# Shaping a minibinder for a STAS/SEC14 domain

The target is a STAS/SEC14 domain-containing protein from Alteromonadaceae.

Target sequence: MTNRKELYQLDVIGNVLCVRLCGVWSTPVVKTVFKEVQEAVKEIKHAPWAAYIDMRDWIMPTMEALEHFQMIYDWCALNNQTHEATVFKFAMQERIIRQSSSYDSDFHFYTKTPAHAEKWLLQKGFRFTLPTF

Starting binder: DYYYLLERLLRLMRRLEERNPDAAELVSQARRAVAELKNQSPRSFSYAIFNILEMLEELEEEEEEEEEEEE

Computed backbone of the complex, before any changes:
């Protein structure tokens, strides 16, 4: 049985939702993460907020699970998420997410370096420091 | 059918485990993913094998490039 901490971790730092993605995400995992995201941002979603996504340990979503990502993106946009910084290690990780996202590149930042994502979010006016999961 | 790709993936994972301590955790997670996904649909399992293989081949290619540059 797979431990949920082995698949993801969530935190909110300042007005930034932080998500670490690990392993392979099945549809039940995506749906569970979505519910936890909605709960995690309750206190910040009344105003603009951002996401920091660390996918360096993420292998992939299943094909079915990938189809559920748009629902999450849509909900977050309707609930005041304006920016997203994503840290990746392999080109395959970035490709999968870019193909599943309709976000404008002016509001999405992709980097291999966590410090660059932190700097970008701070420059955009968010209150943030890197999570220590 | 994905049999050939799976054999390539398993051999690559073993090679990386033996040679690259920085990849050990990723390879461990990949082995676990393969074991967990083998009972899903053939299409979903083939998708997983293909993407994991591509990721690990990218890692191996980067190691080979770094070794050549250091020489």

Every structure and outcome here is a computed prediction, not an experimental measurement.

## Along the binder's third helix

The first candidate changes tyrosine 47 to phenylalanine and glutamate 54 to isoleucine, a pair predicted to disfavor binding. In the starting binder, Tyr47 rests against the target's Met60, Thr62 and Met63, while Glu54 forms a salt bridge with the target's Arg95. The variant has no reliable modelled pose. The missing hydroxyl, the missing charge or both could be responsible, and the starting design remains the current lead.

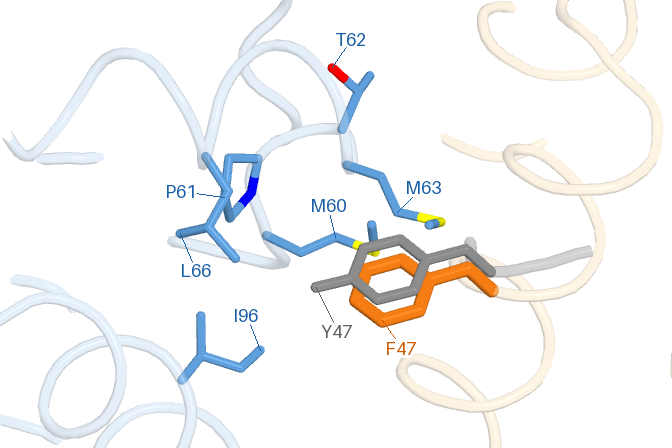
Tyrosine 47 to phenylalanine, with the old side chain in gray, the new one in orange, and target residues including Met60, Thr62 and Met63 in blue. Dashes in these pictures mark polar contacts in a single prediction; only those that persist from model to model count as bonds in the text.

Changing glutamate 58 to asparagine in the binder greatly weakens predicted binding. Glu58 lies against the target's Phe90 and Ala91 and hydrogen bonds to the Ala91 backbone. Asparagine is shorter and uncharged, so it may be unable to keep that bond, though the variant's placement is too uncertain to tell.

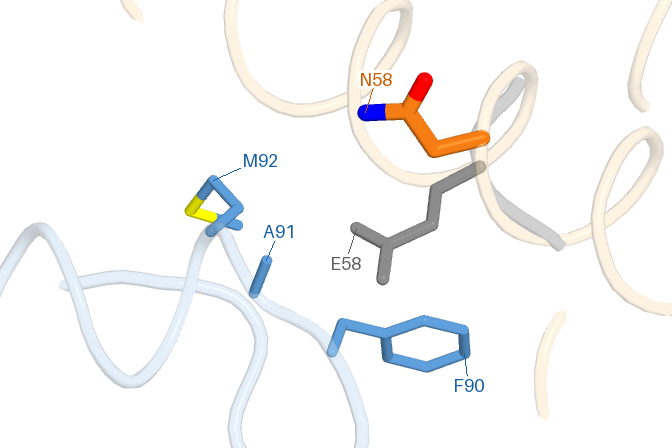
Glutamate 58 to asparagine, laid onto the earlier pose beside target Phe90, Ala91 and Met92.

The glutamate 58 to leucine variant is also expected to bind far less strongly, and it finds no convincing position on the target. Leucine might suit the ring of target Phe90, but its side chain cannot accept a hydrogen bond. This suggests that a greasy contact alone is not enough, and Glu58 stays.

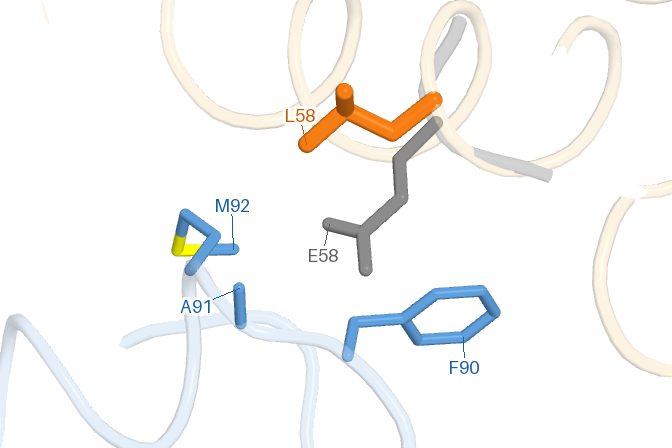
Glutamate 58 to leucine, laid onto the earlier pose beside target Phe90, Ala91 and Met92.

A candidate combining glutamate 54 to aspartate with leucine 59 to isoleucine is predicted to bind less avidly than the current lead. Aspartate keeps the charge but has less reach toward target Arg95, and isoleucine reshapes a side chain that leans on target Phe90. No dependable pose emerges, and either substitution could be at fault. Both are dropped.

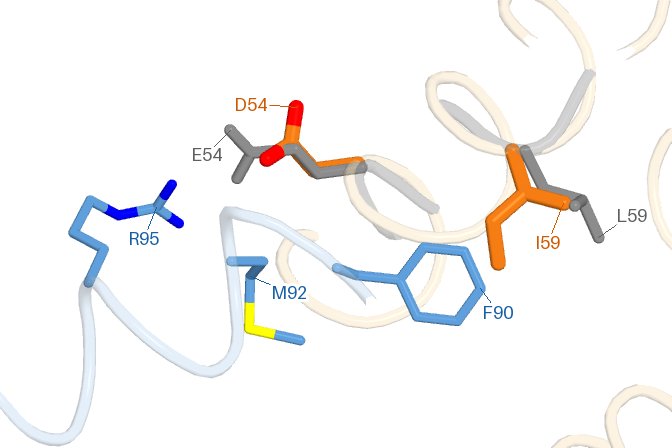
Glutamate 54 to aspartate and leucine 59 to isoleucine, overlaid on the earlier pose with target Phe90, Met92 and Arg95.

## The second helix and the target's loops

Honestly, the glutamine 29 to glutamate mutant looks like an improvement in the predictions, and it becomes the current lead. Gln29 only grazes the target's Gly23, Asp57 and Ile59, and Glu29 just brushes Ile59. Such faint contacts don't explain the gain.

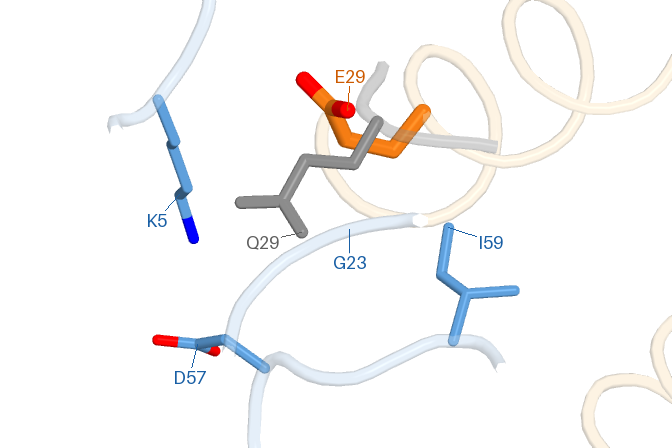
Glutamine 29 to glutamate, near target Lys5, Gly23, Asp57 and Ile59.

Changing leucine 37 to valine on the binding face disfavors modelled binding, so it is not kept. Leu37 sits against target Val24, whereas Val37 merely skims target Thr62. The shorter side chain seems to give up a hydrophobic contact and get little in return.

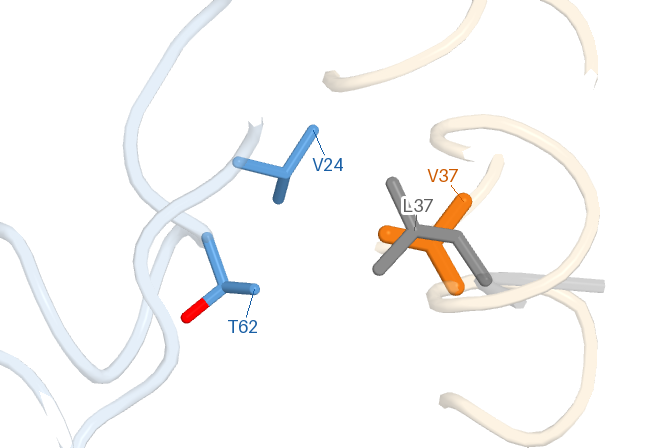
Leucine 37 to valine, with target Val24 and Thr62.

At the same binder position, leucine 37 to asparagine strengthens predicted binding and is carried forward. Asn37 also leaves target Val24, but it settles against target Thr62 and hydrogen bonds to the backbone of Met63. An amide makes a good partner for exposed backbone, which may be why it succeeds where valine does not.

Other contacts shift too. The binder's Glu29 now meets target Ile59, and its Ala33 gains contact with target Val24 and Met60. On the third helix, Glu54 and Glu58 lose their packing against target Met92 and Ala91, respectively.

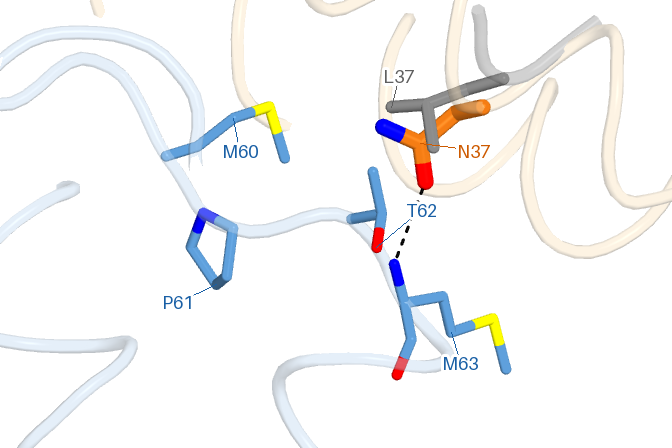
Leucine 37 to asparagine, with the old binder laid onto the new pose beside target Met60, Pro61, Thr62 and Met63.

## Across the two contact helices

The glutamate 58 to phenylalanine variant is computed to bind far less strongly and is set aside. In the current lead, Glu58 touches target Phe90, bonds to the Ala91 backbone and now also forms a salt bridge with target Lys112. Phenylalanine can supply neither polar interaction, a plausible reason why the variant cannot be placed with confidence.

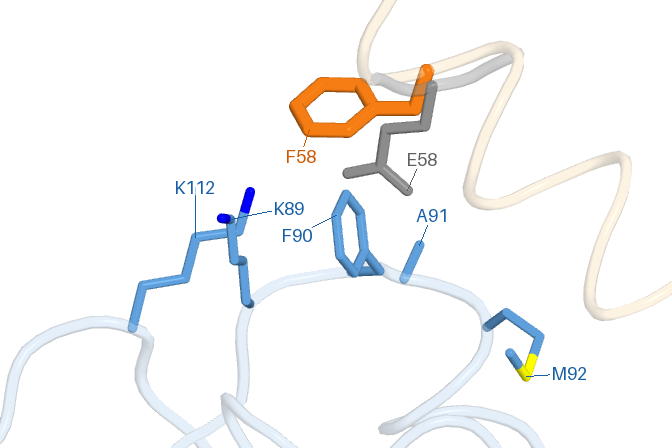
Glutamate 58 to phenylalanine, overlaid on the earlier pose near target Phe90, Ala91 and Lys112.

The glutamate 36 to methionine variant is expected to bind more avidly than the current lead, and it takes over. From the second helix, Glu36 hardly reaches the target's Val24, Ser26 and Thr62, while Met36 fits snugly against them. A flexible, uncharged side chain probably covers this patch more easily than a carboxylate, which is costly to pull out of water.

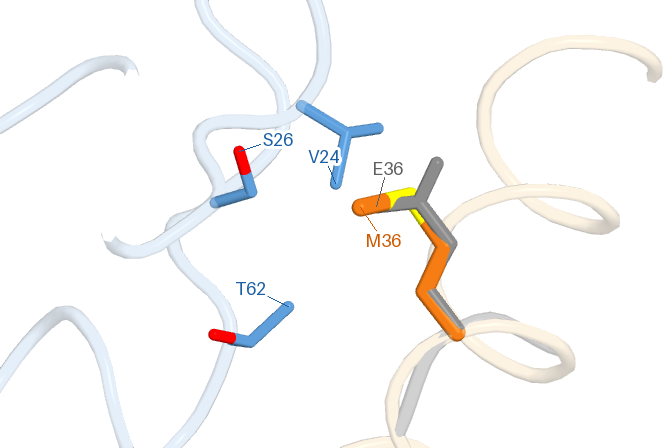
Glutamate 36 to methionine, with target Val24, Ser26 and Thr62.

The mutant pairing arginine 43 to serine with tyrosine 47 to glycine frankly looks like a big step backward in predicted binding. Arg43 lies against target Met63, and Tyr47 spans target Met60, Thr62 and Met63 while hydrogen bonding to the Pro61 backbone. The substitutions strip away much of that contact surface, and glycine may also loosen the third helix. No trustworthy pose results, and both original residues stay.

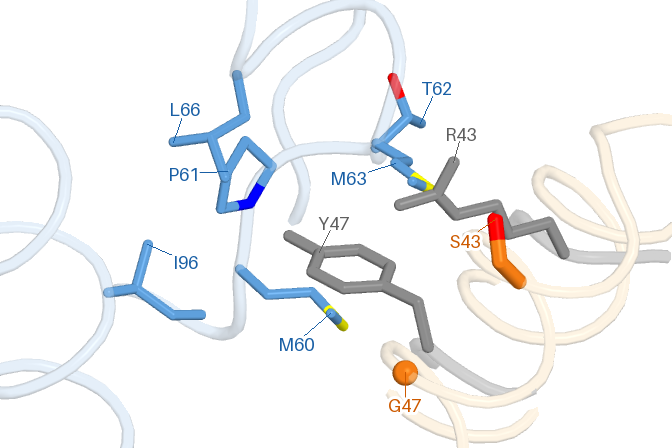
Tyrosine 47 to glycine and arginine 43 to serine, overlaid on the earlier pose near target Met60, Pro61, Thr62 and Met63.

Changing alanine 33 to glutamate within the second helix is predicted to disfavor binding heavily. Ala33 tucks its methyl group against target Val24 and Met60. The variant's pose is uncertain, but a larger, charged side chain would probably crowd this hydrophobic spot. Alanine is retained.

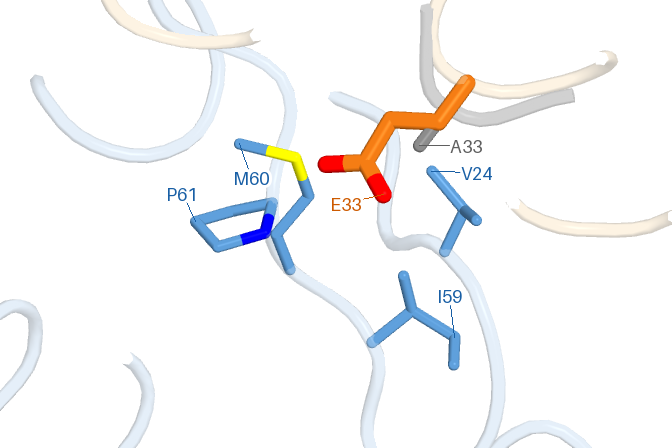
Alanine 33 to glutamate, laid onto the earlier pose with target Val24, Ile59, Met60 and Pro61.

## The second helix around the target's Thr62

A double substitution in the binder, glutamate 29 back to glutamine and glutamine 40 to glutamate, strengthens modelled binding and gives a new current lead. Residue 29 touches target Ile59 either way. Like Gln40, Glu40 rests on target Thr62 and hydrogen bonds to it and to the backbone of target Glu64. It trades the side-chain bond to Glu64 for packing, which brings like charges close together.

The binder also loses Tyr47's bond to target Pro61 and Asn51's contact with target Met60. These changes don't readily account for the gain, and neither substitution can be credited alone.

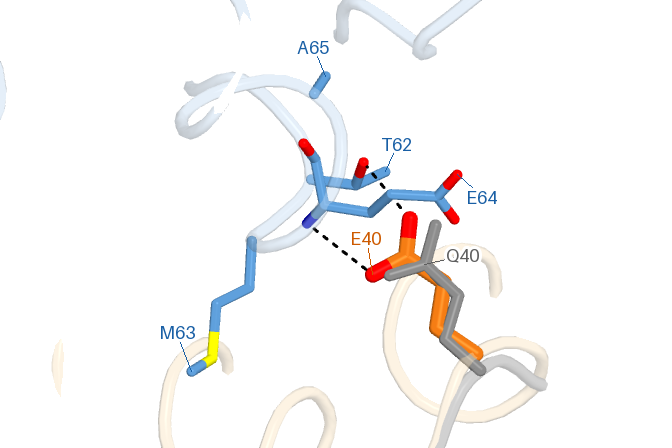
Glutamine 40 to glutamate, with target Thr62, Met63, Glu64 and Ala65.

The asparagine 39 to alanine variant is predicted to bind about as strongly as the current lead. Neither side chain makes lasting contact with the target, which fits the neutral result. Asn39 stays.

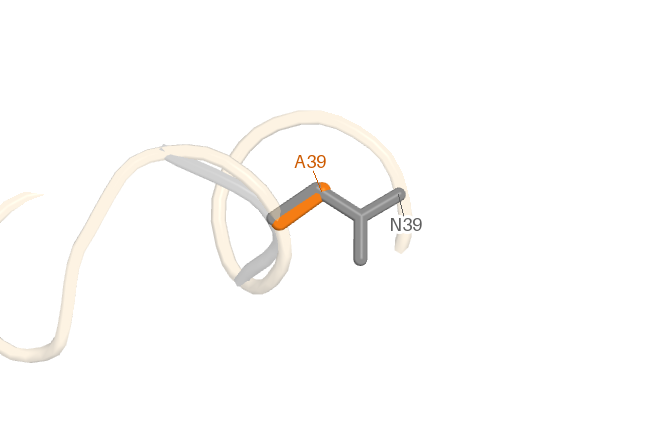
Asparagine 39 to alanine, with no target residue close enough to draw.

The asparagine 37 to leucine variant is expected to bind far less avidly than the current lead. Leucine returns to target Val24, abandoning Thr62 and the Met63 backbone bond. Although binder Ile52 picks up target Ile59, binder Ala33 loses target Val24 and Met60, and binder Met36 loses target Ser26. The reversal supports the idea that Asn37 helps seat the whole helix, and it is kept.

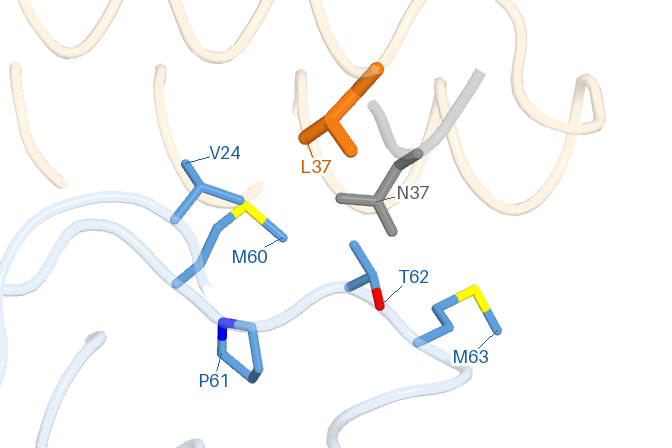
Asparagine 37 to leucine, with target Val24, Met60, Pro61, Thr62 and Met63.

## The third helix facing the target's Phe90 and Met60

Honestly, glutamate 58 to phenylalanine, now made in the current lead, again looks like a large predicted step backward. This time there is a pose to inspect, and the ring only glances off target Phe90 and Lys112. It appears to sacrifice the Ala91 backbone bond and the Lys112 salt bridge without gaining useful aromatic packing, so Glu58 remains.

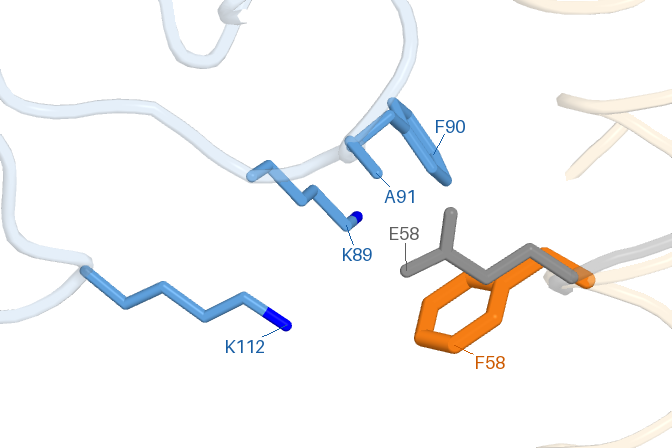
Glutamate 58 to phenylalanine, with target Lys89, Phe90, Ala91 and Lys112.

Changing isoleucine 52 to leucine and glutamate 63 to valine within the binder's third helix favors predicted binding, and both are kept. Leu52 contacts target Met60 just as Ile52 does, while binder position 63 has no steady partner on the target before or after. Elsewhere, binder Leu26 gains target Ile59, and binder Tyr47 gains packing against target Thr62 and recovers its Pro61 backbone bond. Leucine's different branching may let the helices settle better, but its effect cannot be separated from that of Val63.

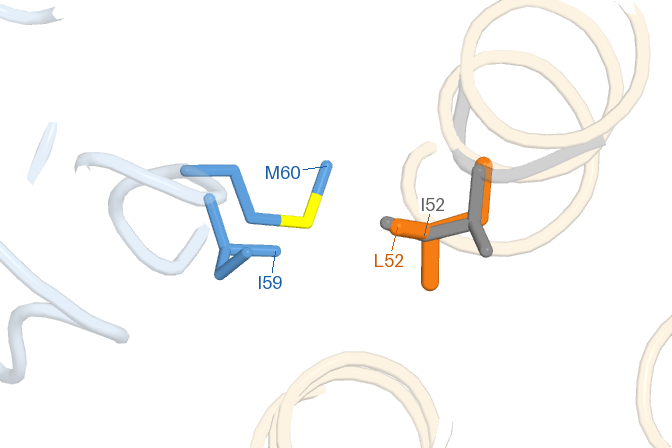
Isoleucine 52 to leucine, with target Ile59 and Met60.

## What the target wants from a binder

That candidate is the best design overall, with a confidently modelled interface and far better predicted binding than the start. It differs from the starting binder by Met36, Asn37, Glu40, Leu52 and Val63.

Final binder: DYYYLLERLLRLMRRLEERNPDAAELVSQARRAVAMNKNESPRSFSYAIFNLLEMLEELEEEVEEEEEEEE

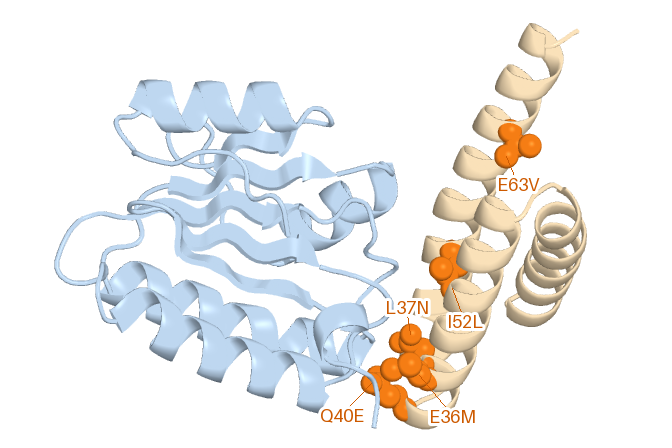
The final complex, with the target in pale blue, the binder in pale orange, and side chains that differ from the start as orange spheres.

The predictions favor two helices that cover the target's hydrophobic residues and hydrogen bond to the backbone nearby. On the binder's second helix, that means a small alanine at 33 against target Val24 and Met60, a flexible methionine at 36 over target Val24, Ser26 and Thr62, and an asparagine at 37 to meet the target's Met63 backbone. Binder Glu40 hydrogen bonds to target Thr62 and the Glu64 backbone, though its own contribution is not isolated.

On the third helix, the clearest preference is for glutamate at 58, which reaches both the target's Ala91 backbone and Lys112. Paired substitutions more tentatively support an aromatic Tyr47 along target Met60 to Met63 and an acidic Glu54 opposite target Arg95. The binder's Leu26, Leu52, Met55 and Leu59 together provide nonpolar cover for target Ile59, Met60, Phe90 and Met92.

The predictions argue against glutamate at binder position 33, leucine or valine at 37, and asparagine, leucine or phenylalanine at 58, as well as shrinking 43 and 47 together. Even on this largely greasy surface, they favor keeping polar side chains that reach the target's backbone over swapping them for hydrophobic ones.